# Side-chain replacements in a nanobody against an Allacma fusca protein

The target is the NADPH-dependent FMN reductase-like domain-containing protein from Allacma fusca.

Target sequence: MATPNKLKIVVFYGSTRTGRLVERVGAFVKKVLVDKGLEPLIFDPEEMNFEMLKCALHFYPNRDDAPQWLKDADAVIRDADGFLVVSTEYNSSIPPALSNMLDHFPPASFRHRPVGILTYAKGYWGGIRAGVVLKPFLSDFGLVTIPANCPIPTAGEVFDAAGNCKEERIAKRVERLVNELRWYSAALKSYRSIETLPPPPMNALA

Starting nanobody, numbered sequentially along the chain: QVQLVESGGGLVQVGGSLRLSCVVSGSASIISDNGWYRQAPGKRREMVADIDRSDVLYYAGSVKGRFTISRDNAKKTSYLQMNNVKPEDTGVYYCRLQKRLFYWGQGTQVTVSS

Predicted starting complex, target first:
């Protein structure tokens, strides 16, 4: 038996705007994930160039006809032990790049894994309203949202271009989120090896 | 079409050094997220080192202080400098490039002997 493998965490970025802060916030988050012994895999909608959704992977009549990049991305999702959303807030809600990216994939690819929610904003609310909206959205993919909250206010001042965090309180907040995500990821991974997963919902959208 | 070709593997003595190279060909650049992974027999592939598009460096705890990732964008080449190697560093080392797709090389064997 191999030594315990690192838990794989797929991280979803939520913005494609010019000058987006997710590059700074994401770099810090990636450092924390690596420092905690996790294996982050970044899904950046700008770099992966997710076009406006026309056909989600699970709606191709023959999966072989879906684009290879989409099938490869889905395979990464199915192999993940946990997920982390790193998102700003657009009009108190989920940014379009994030929802469009996630909607490409079947909920079955996410089911029974935990997801952490980190939100950020230039303002003092830290994207917390988007965080509230994200919970039911992510649950509809069969993800288990973890209890820890991680809103980050004034993110443009808190993080530098190299992903260093200037505020100890914020750094500890991110570390707490990651520690909890690690715990749930390990727990659910362990239990999936013991017991058969509950059957999926009857309709294809679940 | 993007291809990644690793080289520089081989036999190395415990405590020795080895430098791996990964050349990217085709239409891609090395600027995107680039990393080195390894797989020992009977184990899953694990991350060793990574450099993101902003040149931020990431290392697995088992190699921190001993291995260094770097890249030369003009040569489209990623490097993994392995110093003070240990028996547990034995395995097949894979280069990875993330763009829209996740691209992997075919791997290069590193064997650490006493």
């Amino acid at each position: 038996m191999a030594t315990p493998n690192k838990l794989k965490i797929v991280v979803f970025y939520g913005s494609t705007r010019t000058g987006r802060l997710v590059e700074r916030v994401g770099a810090f988050v990636k450092k924390v994930l690596v420092d905690k012994g996790l294996e982050p895999l970044i899904f950046d909608p700008e770099e992966m160039n997710f076009e406006m959704l026309k056909c989600a992977l699970h709606f191709y009549p023959n999966r072989d006809d879906a684009p290879q990049w989409l099938k490869d991305a889905d395979a990464v999702i199915r192999d993940a032990d946990g997920f982390l959303v790193v998102s700003t807030e657009y009009n108190s809600s989920i940014p379009p790049a994030l929802s469009n990216m996630l909607d490409h994939f079947p909920p079955a690819s996410f089911r029974h894994r935990p997801v952490g929610i980190l939100t950020y904003a230039k303002g003092y609310w830290g994207g917390i309203r988007a965080g509230v909206v994200l919970k039911p959205f992510l649950s509809d993919f069969g993800l288990v949202t973890i209890p820890a909250n991680c809103p980050i206010p004034t993110a443009g001042e808190v993080f530098d271009a190299a992903g260093n965090c200037k505020e100890e309180r914020i750094a500890k907040r991110v570390e707490r989120l990651v520690n909890e995500l690690r715990w749930y990821s390990a727990a659910l991974k362990s239990y999936r090896s013991i017991e058969t997963l509950p059957p999926p919902p009857m309709n294809a959208l679940a | 079409q993007v291809q990644l070709v690793e080289s520089g593997g081989g036999l190395v003595q415990v405590g020795g050094s080895l430098r791996l190279s990964c050349v990217v060909s085709g239409s891609a650049s090395i600027i995107s997220d680039n990393g080195w992974y390894r797989q020992a027999p009977g184990k899953r592939r694990e991350m060793v080192a990574d450099i993101d598009r902003s040149d931020v460096l990431y290392y697995a705890g088992s190699v921190k202080g001993r291995f260094t990732i770097s890249r030369d964008n003009a040569k489209k080449t990623s490097y993994l400098q392995m110093n003070n190697v240990k028996p547990e560093d034995t395995g097949v080392y894979y280069c990875r490039l993330q763009k829209r797709l996740f691209y992997w090389g075919q791997g290069t064997q590193v064997t650490v002997s006493s």

Every structure and binding outcome here comes from computation, not from experiment.

1. The Asp33Glu, Arg53Lys, Leu101His mutant should bind the target far more tightly than the starting design. In CDR1, Glu33 keeps the salt bridge to target Lys30 while escaping the like charge of target Glu47. In CDR2, Lys53 pairs with both Glu23 and Glu47 of the target, where arginine reached only Glu47. In CDR3, His101 rests on target Trp69 as leucine did, and the neighbouring Arg100 gains a salt bridge to target Glu51. Better charge pairing plausibly explains the gain, though no replacement can be credited alone. This mutant becomes the incumbent.

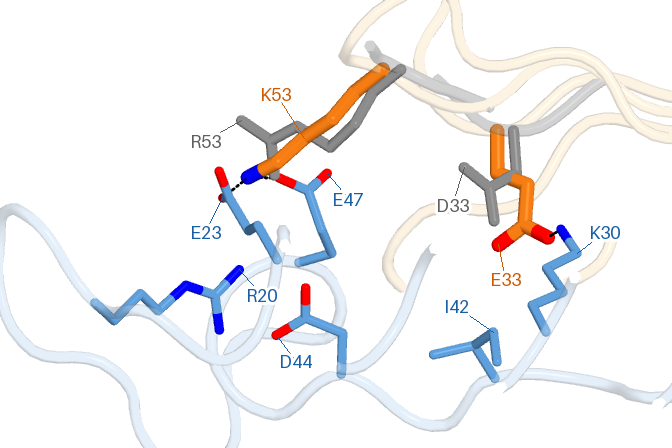
Arg53Lys and Asp33Glu near target Glu23, Lys30 and Glu47, with old side chains gray, new ones orange and target residues blue. Only one of the repeated predictions is pictured each time, with dashes for its possible hydrogen bonds; a bond that most other predictions lack is treated as absent in the text.

2. Carrying Tyr58Leu, Arg100Leu and Phe102Tyr, the modelled complex appears much less stable than the incumbent. No reliable pose emerges, so we can only reason from the old contacts. Tyr58 in CDR2 lies against target Lys30 and Lys31. Arg100 hydrogen-bonds to the backbone of target Met48 and Asn49 and pairs with Glu51, which a leucine side chain cannot do. Phe102 sits in a largely hydrophobic target patch of Leu41, Phe43, Met48, Asp72, Ala73 and Val76, where a hydroxyl may be unwelcome.

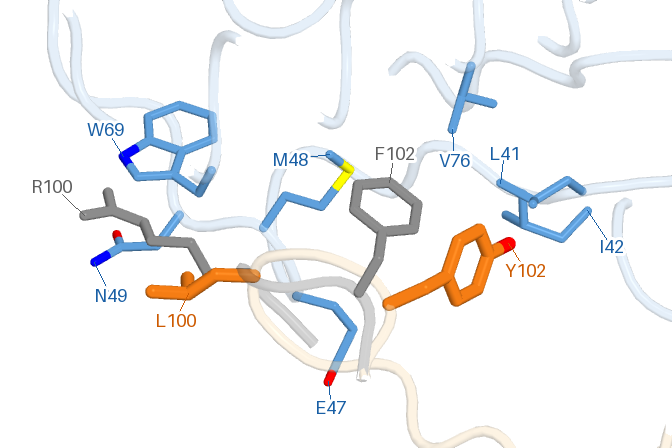
Arg100Leu and Phe102Tyr, laid onto the earlier design's pose, near target Met48, Asn49, Trp69 and Val76.

3. Applied to the incumbent, Asp50Tyr, Tyr59Phe and Phe102Tyr are predicted to be highly detrimental to binding. Again the binder cannot be placed with confidence. Tyrosine at CDR2 position 50 gives up the charge that pairs with target Lys30, while Tyr59 only grazes target Val34 and has little to lose there. Phe102Tyr recurs, which makes it a suspect without isolating it.

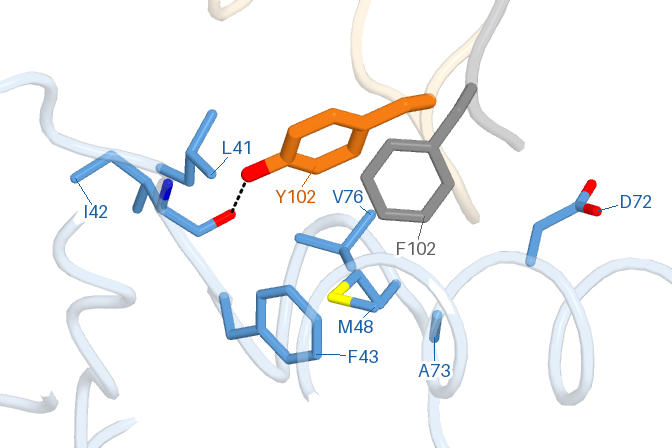
Phe102Tyr among target Leu41, Phe43, Met48 and Val76.

4. With Asp50Glu, Val56Tyr and Tyr58Phe, all in CDR2, engagement with the target likely fades. Glu50 retains the salt bridge to target Lys30, and Phe58 still covers target Lys30 and Lys31 while adding Ala27. Tyr56 keeps valine's contacts with target Ala27 and Ala162, reaches Gly163 and hydrogen-bonds to the backbone of Ala161. These contacts do not explain the loss, and the incumbent stays.

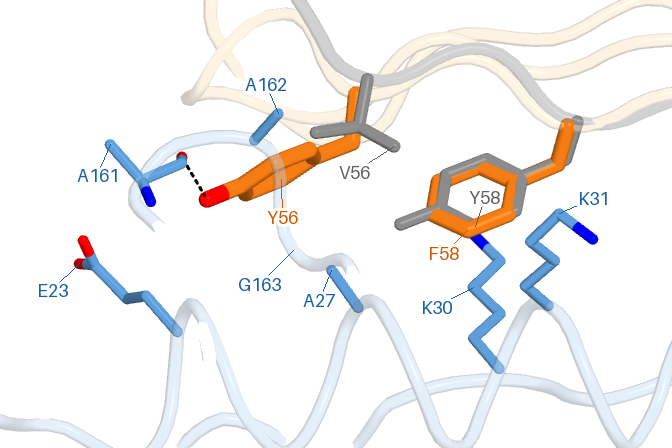
Val56Tyr and Tyr58Phe near target Ala27, Lys30, Lys31 and Ala162.

5. Tyr59Ala, Gln98Ile and His101Phe render the binder much less potent in the prediction. There is no trustworthy pose to inspect. In the incumbent, Gln98 of CDR3 hydrogen-bonds to the backbone of target Ile42, a strand residue, and isoleucine has no polar group to take over. That is one possible cause, alongside the larger ring at 101 by target Trp69 and the truncation at 59.

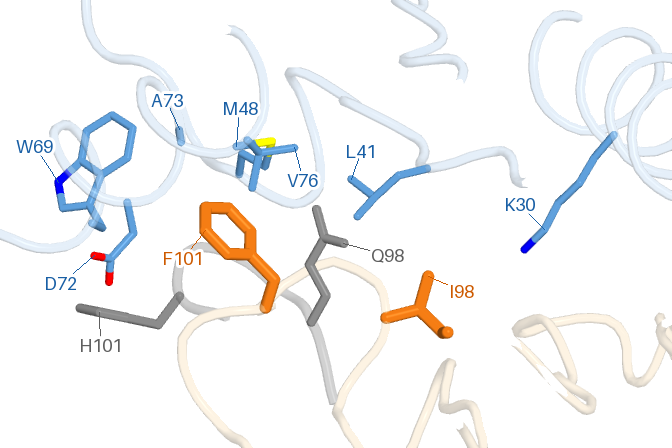
His101Phe and Gln98Ile, laid onto the earlier design's pose, near target Leu41, Met48 and Trp69.

6. The Tyr58Phe, Tyr59Asp, Phe102Leu mutant should bind far less tightly than the incumbent. Its placement is uncertain. Phe58 was compatible with a defined pose in mutant 4, so suspicion falls more on the other replacements. Leucine may fill the hydrophobic patch less fully than Phe102, and Asp59 puts a charge where a ring brushed target Val34.

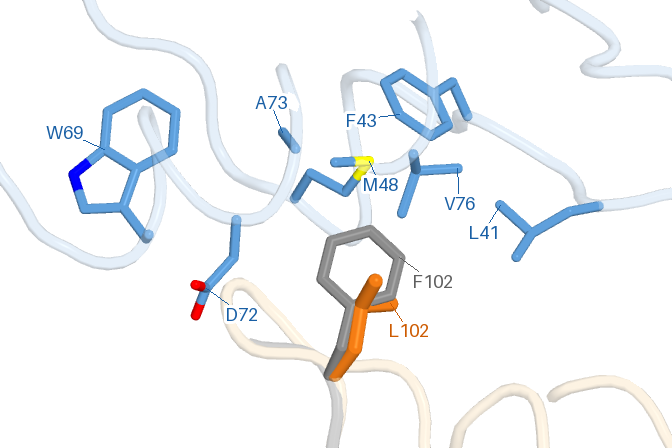
Phe102Leu among target Leu41, Phe43, Met48 and Val76.

7. Carrying Asp52Tyr, Tyr59Ser and Arg100Lys, the predicted complex appears much less stable than the incumbent. No convincing pose is found. The binder's Asp52 and Tyr59 only skim target Ala27 and Val34, respectively, so Arg100 has the most to lose. Lysine keeps the charge but lacks the flat guanidinium group, which can donate hydrogen bonds in several directions and may be needed here.

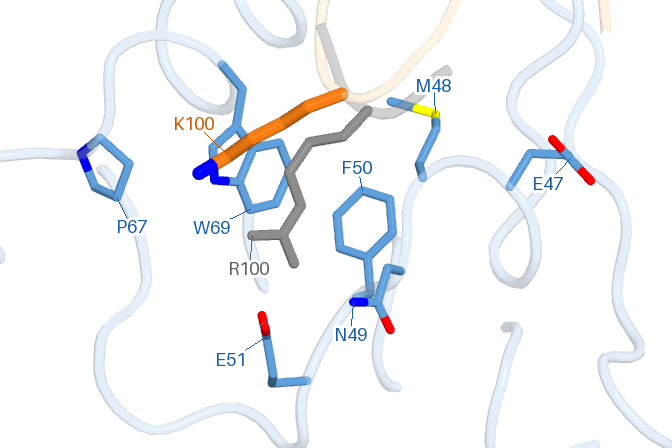
Arg100Lys, laid onto the earlier design's pose, near target Met48, Asn49, Glu51 and Trp69.

8. Together, Asp50Lys, Tyr58Glu and Phe102Trp are predicted to be severely detrimental to binding. The model settles on no dependable arrangement. In the incumbent's pose, Lys50 would face target Lys30 with a like charge, Glu58 would remove a broad packing surface, and Trp102 might crowd the hydrophobic patch.

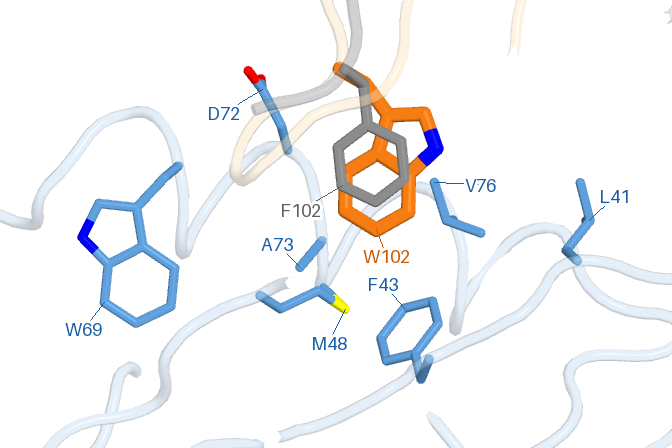
Phe102Trp among target Leu41, Phe43, Met48 and Val76.

9. With Asp50Gln, Val56Lys and Lys99Phe, engagement with the target likely fades sharply. Gln50 reduces the salt bridge with target Lys30 to a hydrogen bond. Lys56 trades packing on target Ala27 and Ala162 for a hydrogen bond to the Ala162 backbone. In CDR3, Phe99 hardly meets target Glu47, against which lysine lay. Framework Lys64 also loses its salt bridge to target Asp35, so weaker charge pairing is a reasonable reading.

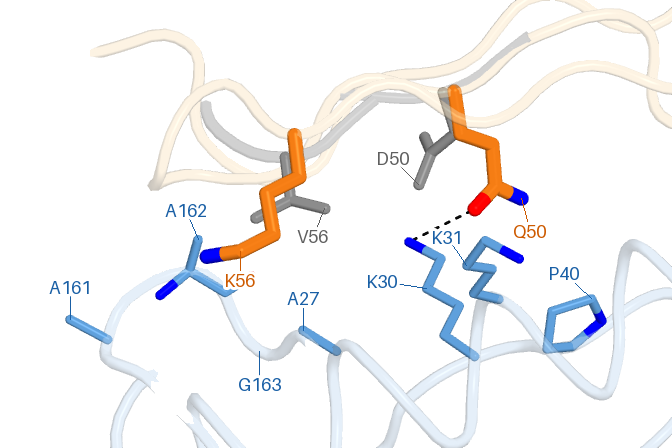
Val56Lys and Asp50Gln near target Ala27, Lys30 and Ala162.

10. Glu33Arg, Lys99Asp and Phe102Ile leave the binder with much lower predicted potency. Arg33 finds a salt bridge to target Glu47 but now confronts target Lys30 with a like charge, and the binder's Lys53 loses its own bridge to Glu47. Asp99 makes only glancing contact with that acidic residue. Ile102 just brushes target Val76, leaving most of phenylalanine's patch unengaged. Both charge matching and packing seem to suffer.

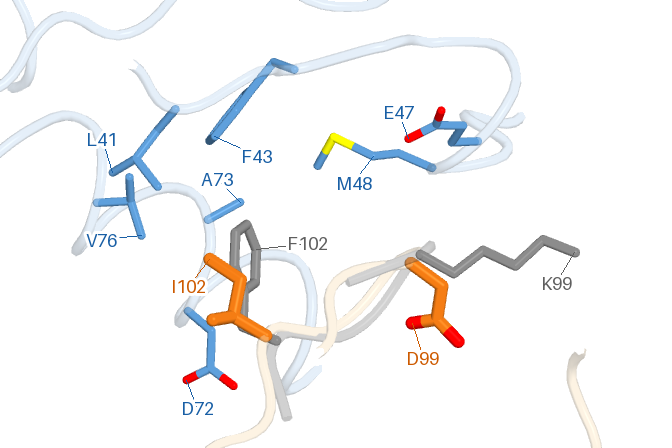
Phe102Ile and Lys99Asp near target Phe43, Glu47, Met48 and Val76.

11. The Asp52Asn, Ser54Asn, Val56Ile mutant should bind more tightly than the incumbent. In CDR2, Asn54 hydrogen-bonds to target Glu23, which serine scarcely reached. Ile56 keeps the contact with target Ala162 but not Ala27, and Asn52 has no persistent partner. The unchanged Tyr58 gains a hydrogen bond to the backbone of target Ala27 and packs against Val34. The loop may simply seat better against this helix. All three replacements pass into the new incumbent.

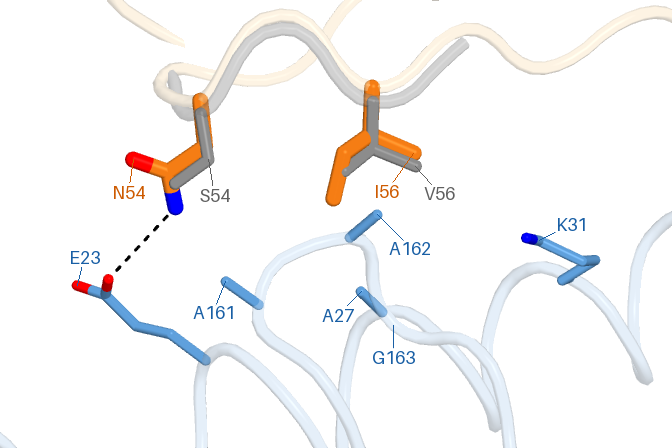
Val56Ile and Ser54Asn near target Glu23, Ala27 and Ala162.

12. Carrying Lys53Phe, Asn54Asp and Phe102Trp, the computed complex appears far less stable than the incumbent. It has no well-defined pose. Phe53 cannot form lysine's salt bridges to target Glu23 and Glu47, and Asp54 would turn a hydrogen bond with Glu23 into a meeting of like charges. Trp102 again comes with other plausible causes.

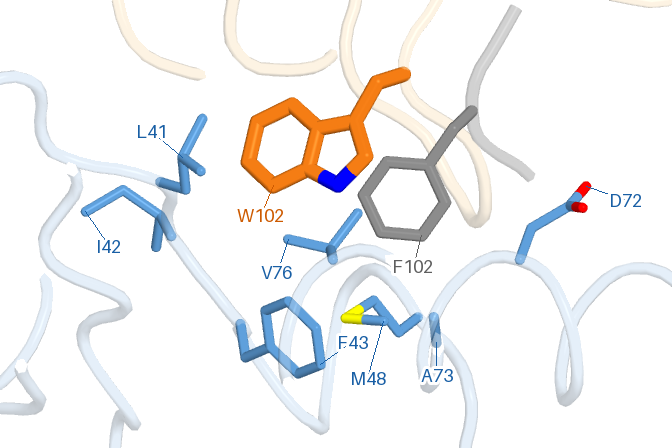
Phe102Trp among target Leu41, Phe43, Met48 and Val76.

13. Applied to the incumbent, Ala28Ile, Ser32Ala and Asn34Val are predicted to be beneficial for binding. None of these new CDR1 side chains holds a steady contact with the target, and of the old ones only Ser32 grazed target Glu47. Elsewhere, the binder's Lys99 goes from packing against Glu47 to forming a salt bridge with it, although Lys64 approaches the like charge of target Lys31. The benefit is presumably indirect, perhaps through loop conformation. This mutant becomes the incumbent.

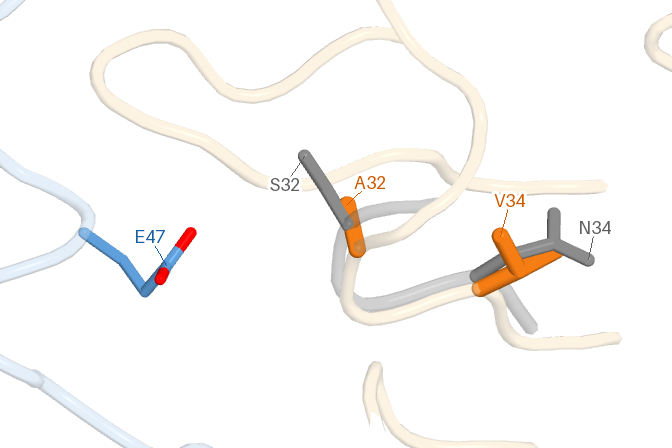
Ser32Ala and Asn34Val, shown with target Glu47.

14. With Lys53Glu, Gln98Tyr and Phe102Met, engagement with the target likely fades steeply. The binding geometry is left unresolved. Glu53 would place an acid by target Glu23 and Glu47, lysine's former partners. Tyr98 removes the amide that bonds to the target Ile42 backbone, and flexible Met102 may be a poor substitute for a rigid ring.

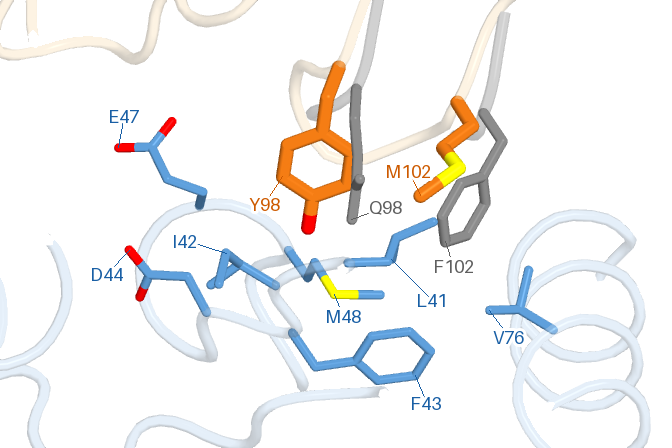
Phe102Met and Gln98Tyr, laid onto the earlier design's pose, near target Leu41, Ile42, Phe43 and Val76.

15. Tyr58His, Tyr59His and Arg100Gly are expected to render the binder far less potent. His58 still lies on target Lys30, Lys31 and Val34 but loses the hydrogen bond to Ala27, while His59 remains peripheral. Gly100 makes a main-chain hydrogen bond with target Glu47 but forfeits arginine's contacts with target Met48, Asn49, Glu51 and Trp69. That is probably the larger sacrifice, though it is not tested alone.

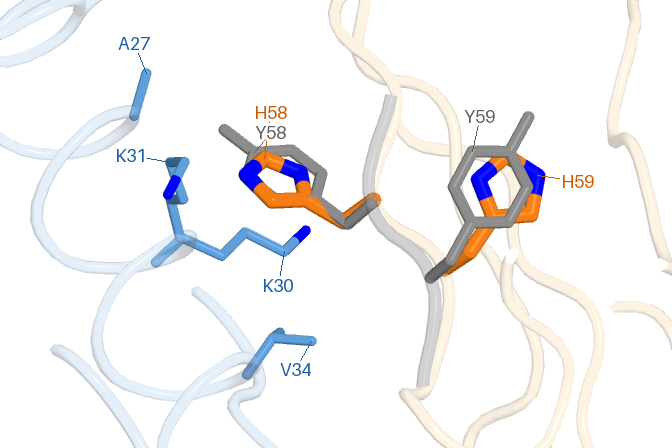
Tyr58His and Tyr59His near target Ala27, Lys30, Lys31 and Val34.

The best design is mutant 13, which accumulates the replacements of mutants 1, 11 and 13 and is predicted to bind far better than the start.

Final sequence: QVQLVESGGGLVQVGGSLRLSCVVSGSISIIAEVGWYRQAPGKRREMVADINKNDILYYAGSVKGRFTISRDNAKKTSYLQMNNVKPEDTGVYYCRLQKRHFYWGQGTQVTVSS

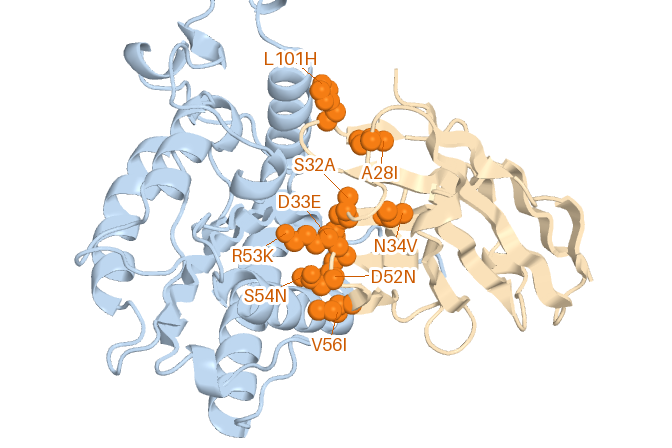
The whole final complex, with the target pale blue, the binder pale orange and side chains that differ from the start as orange spheres.

For this target, the predictions favor matched charges around a hydrophobic anchor, with the caution that every replacement was judged in company. The anchor is the binder's Phe102, set against target Leu41, Phe43, Met48 and Val76. Beside it, they favor arginine at 100 for target Glu51 and the nearby backbone, and glutamine at 98 for the Ile42 backbone, with His101 resting on Trp69.

Target Lys30 is best met by the binder's acids, Glu33 and Asp50, and target Glu23 and Glu47 by Lys53, with Asn54 bonding to Glu23 and Lys99 to Glu47. Binder position 58 suits tyrosine, which both packs and hydrogen-bonds along the target helix, and position 56 suits a compact hydrophobe against target Ala162. Framework Arg44 and Lys64 add salt bridges to target Asp79 and Asp35.

The predictions argue against reversing or removing those charges, and against replacing Arg100 or Phe102 even with close relatives, since every mutant that does so fares much worse.